Substitutions in a minibinder against Lectin A

The target was Lectin A from Photorhabdus laumondii subsp. laumondii.

Target sequence: MSDWSGSVPANAENGKSTGLILKQGDTISVVAHGWVKYGRDNVEWAAPDGPVPNNPQPSSIATLVAKIANKKFAIGNGVLHKTVPVDGELILLFNDVPGTFGDNSGEFQVEVIIESRYSPLK

Starting binder: MENPERLSDAELLRRMAEAQRAIRRLKEAFGEVREREGGGPEMSPEEERLFRQIQEHQEEFYLLVREYIRRRKQ

The predicted pose of the binder on its target:
Amino acid sequence: MSDWSGSVPANAENGKSTGLILKQGDTISVVAHGWVKYGRDNVEWAAPDGPVPNNPQPSSIATLVAKIANKKFAIGNGVLHKTVPVDGELILLFNDVPGTFGDNSGEFQVEVIIESRYSPLK
Amino acid sequence: MENPERLSDAELLRRMAEAQRAIRRLKEAFGEVREREGGGPEMSPEEERLFRQIQEHQEEFYLLVREYIRRRKQ
């Protein structure tokens, strides 16, 4: 049982709002599943960790990211025991180039677990 | 694939790391085939074979992580 589960459409330029309000120091885990189209060519598929056509790009373009307080953090296929670095609502985004979302189709299925809430009195 | 519920935490983590490495290597191989063959909009037979292998490891990774996360729920 996850704290949130849902779909993240590849064509959602503003991402998917989870409604989870996170605080700096919270610990979360995320797992993502599925395949999306990021273009019209038959080869243009992406998993949450990025496009199938390998392009050794040092970037997060066309990958699943978390956005918290307008800051982006890598998710890819999943992260475990990730310490939340800033306060804010967790937004999940297929991080494509602005203006290119119109060709995108499909969605990822994503599950989020809040493992612990930060407590300064501990 | 073995039932993830039967694996220890250490085995889950090891298999997750191995699946991620396999995916990375297969995506690199896919890119190399595309460069060699002058990549077009359609997948060649070799590209399709590599894509199927990537899909298999993606599914394995997902199931392993999901089981690991499930164990974190108290």

Every structure and outcome here came from a prediction, and none was measured in an assay.

The first candidate, R66H, made no real difference to predicted complex formation. On the binder's second helix, arginine had only grazed target E111, whereas histidine hydrogen-bonded to it. Binder E59 meanwhile lost its hydrogen bond to target H33, which may have offset the gain. The starting design remained the incumbent.

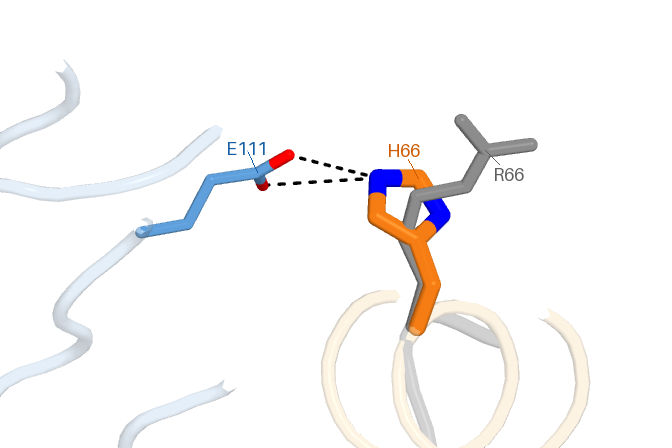
R66H beside target E111, with the old side chain in gray, the new one in orange and the target in blue. Dashes in these pictures mark polar contacts in a single prediction; the text counts only contacts that most of the models share.

For R34N/E42S/Q55L, the model predicted severely impaired binding. N34 on the binder's first helix still lay against target V43, and L55 on the second against target W35. In the connecting loop, S42 made a backbone hydrogen bond to target N42, but binder P41 lost its own backbone bond to that residue and its contact with target D41. A disturbed loop may have mattered, though no single substitution could be blamed.

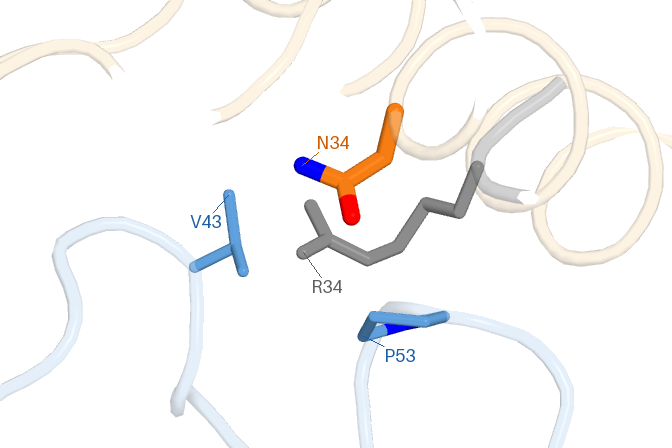
R34N with target V43 and P53.

With F30V/Q55F/Y68D, predicted affinity fell far below the incumbent's. F30 on the binder's first helix had spanned target V43, V52 and P53, and the smaller valine no longer reached V43. On the second helix, D68 kept a hydrogen bond to target H81 but gave up the tyrosine's packing against L80 and H81, while binder F55 stayed on target W35. Lost nonpolar contact at positions 30 and 68 was a plausible cause.

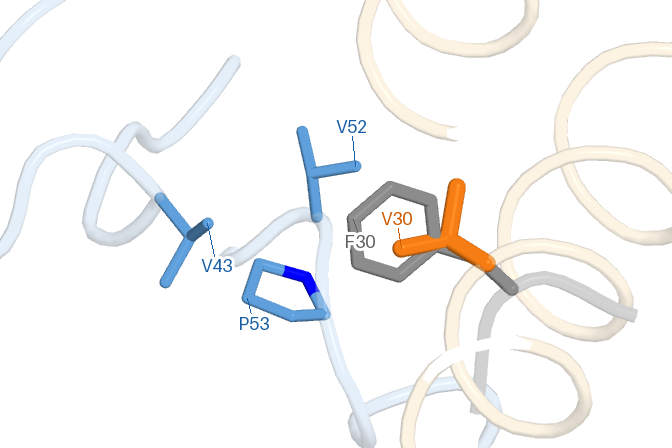
F30V with target V43, V52 and P53.

Y62L/V65Y/R72H brought a large loss in predicted complex formation. Along the binder's second helix, L62 still touched target V31 and H33 but lacked the hydroxyl that had bonded to E111, and binder H72 lost hold of target H81. Binder Y65 added hydrogen bonds to the target backbone at V30 and V79 and packing against V30 and L80. Those additions evidently did not make up for the cost of the combination.

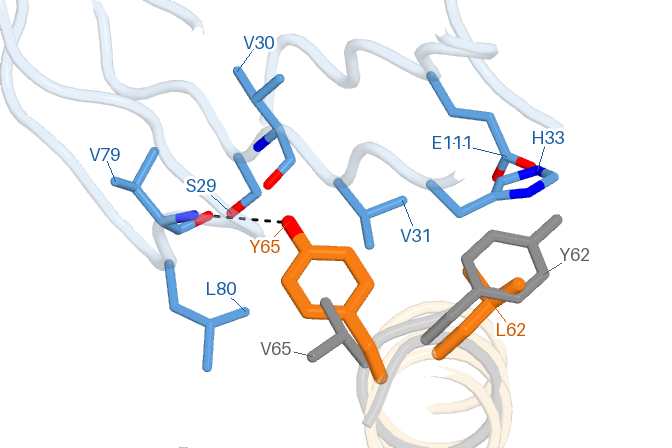
V65Y and Y62L with target V30, V31, H33, V79, L80 and E111.

Modelled binding was slightly impaired by P41D/R72Q/K73R. The aspartate in the binder's loop sat near the like charge of target D41, and the proline's backbone bond to target V43 was gone. Near the binder's C-terminus, Q72 only brushed target H81, while binder R73 gained a salt bridge to target D3 and a hydrogen bond to the backbone of M1. These gains may have partly balanced repulsion at the loop.

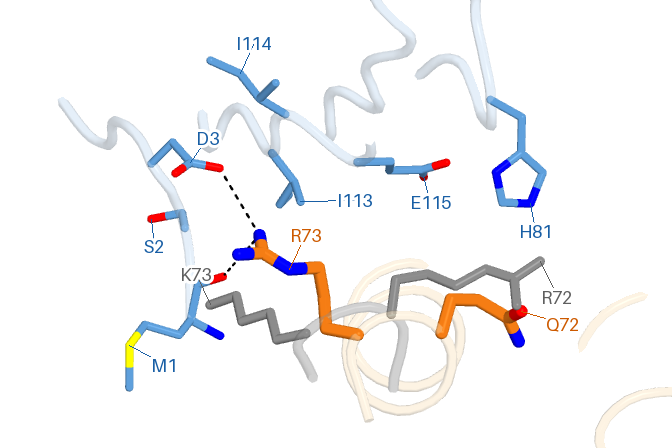
K73R and R72Q with target M1, D3, H81 and I113.

F30E alone caused a steep decline in predicted affinity. Like valine, glutamate kept contact with target V52 and P53 but missed V43. It also put a charge against a nonpolar patch, where shedding water was probably costly.

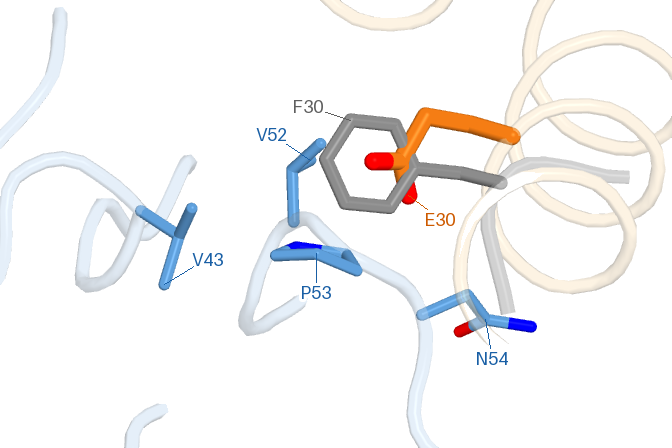
F30E with target V43, V52, P53 and N54.

The predicted consequence of I69W was a large loss in complex formation. Isoleucine on the binder's second helix had nestled against target S29, V31, L80 and I113, and tryptophan reached V30 and E111 as well. However, the hydrogen bonds from binder Q58 to target N77 and from binder Y68 to target H81 disappeared. The bulky ring may have shifted the helix, so touching more of the target need not mean fitting it better.

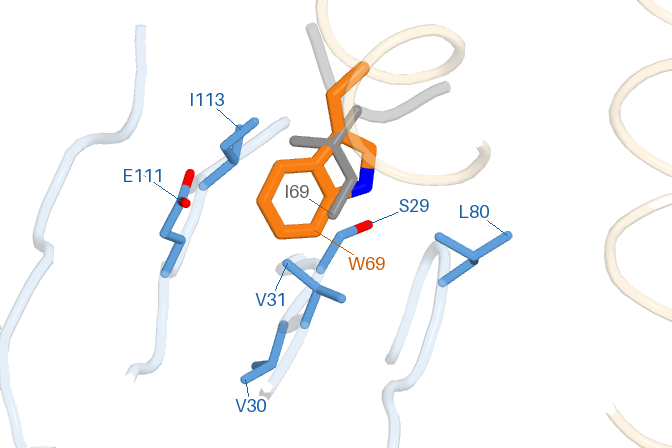
I69W with target S29, V30, V31, L80, E111 and I113.

For Q58E, the model returned slightly improved binding, and this candidate became the incumbent. Midway along the second helix, glutamate preserved the glutamine's packing against target W35 and A47 and its hydrogen bond to N77. It also brought a negative charge close to target D49, normally a drawback, so the contacts did not explain the gain.

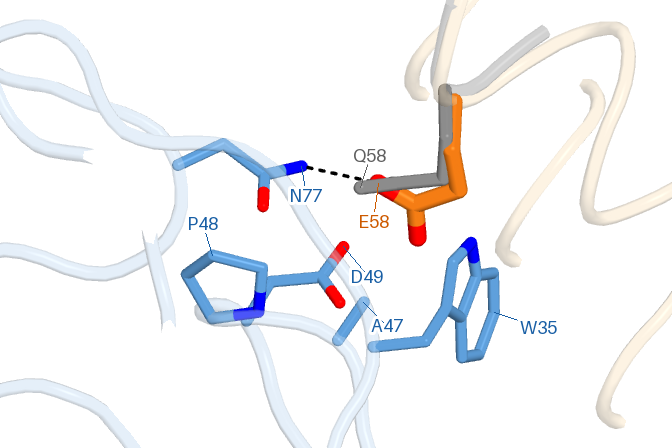
Q58E with target W35, A47, D49 and N77.

E35R/R66H/I69M gave a clear improvement in predicted affinity, and all three substitutions were carried forward with Q58E. Binder M69 kept the isoleucine's contacts and added target V30, perhaps because a flexible chain could adapt where tryptophan could not. Binder H66 again bonded to target E111, and R35 on the first helix just grazed target N54. R66H alone had been neutral in the starting design, but that did not establish which substitution helped here.

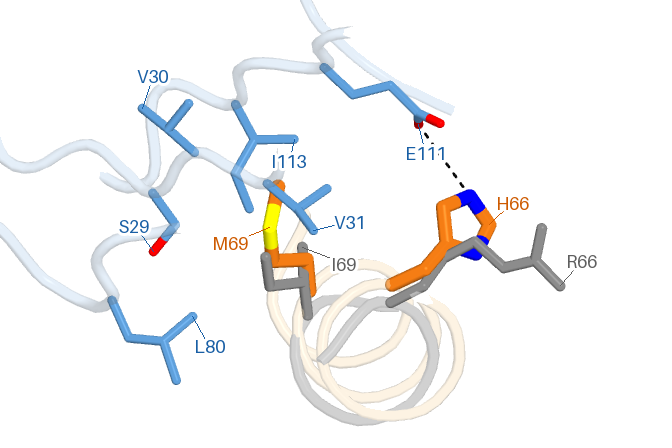
I69M and R66H with target S29, V30, V31, L80, E111 and I113.

E58Y/F61N/V65F left predicted complex formation about where it was, and the incumbent stayed. Binder Y58 replaced the like-charge pairing with a hydrogen bond to target D49, and binder F65 extended from target V31 to G78, V79 and L80. Against that, binder N61 scarcely reached target N77, where phenylalanine had packed, and binder I54 came off target W35. The gains and losses may have cancelled.

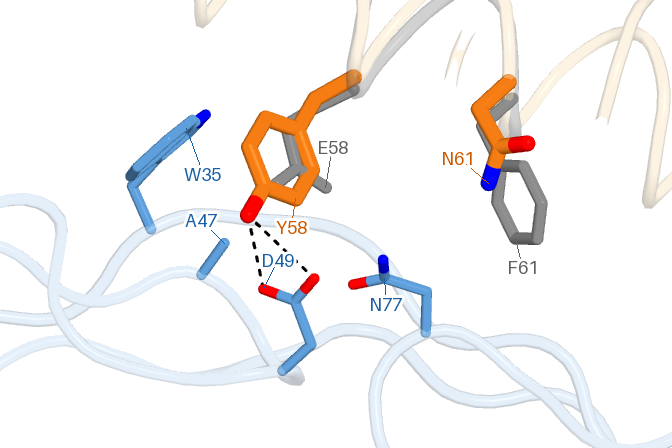
E58Y and F61N with target W35, A47, D49 and N77.

Modelled binding was essentially unaltered by V65T, which was not kept. Threonine has nearly the shape of valine and rested against target V31 just as valine had, suggesting that this position could accept a hydroxyl.

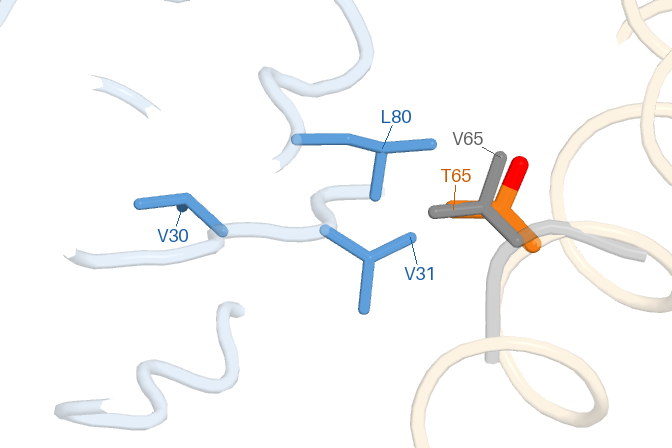
V65T with target V30, V31 and L80.

With E47M/F61H/V65S, predicted affinity edged above the incumbent's, and the candidate took its place. All three positions lay on the binder's second helix. H61 retained the ring contact with target N77, binder S65 still touched target V31, and position 47 made no lasting contact before or after. Elsewhere, binder K27 gained packing against target V52, and binder M69 exchanged target L80 for E111. These small shifts offered no clear explanation.

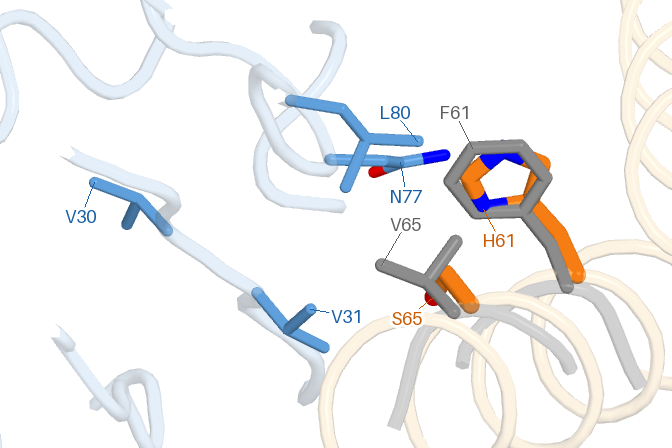
V65S and F61H with target V30, V31, N77 and L80.

E42I had no appreciable consequence for predicted complex formation and was not carried forward. Glutamate in the binder's loop had rested against target N42, whereas isoleucine only skimmed N42 and V43. Neighbouring binder M43 picked up packing and a backbone hydrogen bond with target N42, possibly compensating.

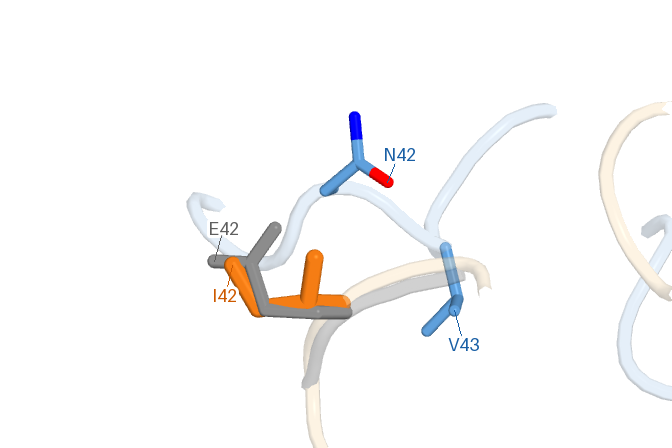
E42I with target N42 and V43.

For F30I, the model predicted greatly impaired binding. Isoleucine held on to target V52 but lost V43 and P53, and binder P41 lost its backbone bonds to target N42 and V43. New salt bridges from binder R34 to target D41 and E44 did not rescue the candidate. Together with valine and glutamate, this suggested that the site needed the reach of the phenyl ring and that hydrophobicity alone was not enough.

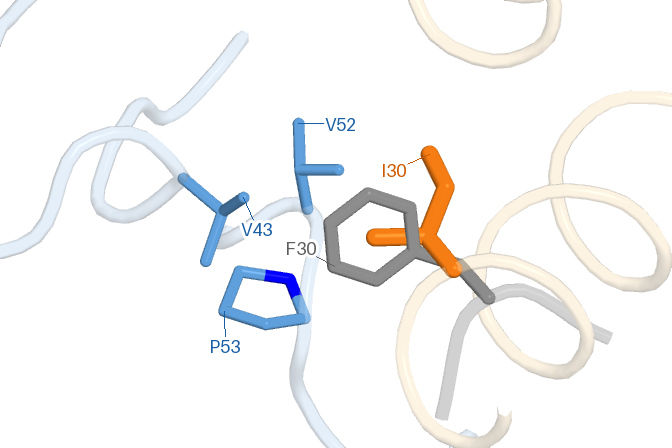
F30I with target V43, V52 and P53.

The best design overall carried E35R/E47M/Q58E/F61H/V65S/R66H/I69M. It was predicted to bind far better than the starting design, with a confidently modelled interface.

Final binder: MENPERLSDAELLRRMAEAQRAIRRLKEAFGEVRRREGGGPEMSPEMERLFRQIQEHEEEHYLLSHEYMRRRKQ

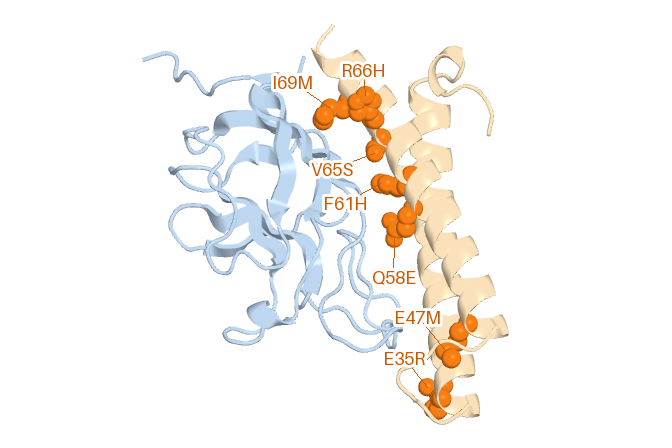
The final complex, with the target in pale blue, the binder in pale orange and the substituted side chains as orange spheres.

Above all, the predictions favored phenylalanine at binder position 30, spanning target V43, V52 and P53. They also appeared to favor a binder loop with P41 paired to the target backbone at N42 and V43. The best design kept binder K27 in a salt bridge with target D49, and binder F51, I54 and Q55 around target W35, although none of these was tested on its own.

Further along the binder's second helix, the favored combination had glutamate at 58 bonded to target N77, histidine at 66 bonded to target E111, and flexible, nonpolar methionine at 69 over target V31 and I113. Tyrosines remained at 62, against target V31 and H33, and at 68, against target L80 and H81; each was replaced only alongside other substitutions, in candidates that fared badly. Binder positions 42, 61 and 65 seemed more permissive, with histidine sufficient at 61 and serine at 65. The predictions argued against smaller or charged side chains at 30, tryptophan at 69 and, more tentatively, an acid at 41 facing target D41.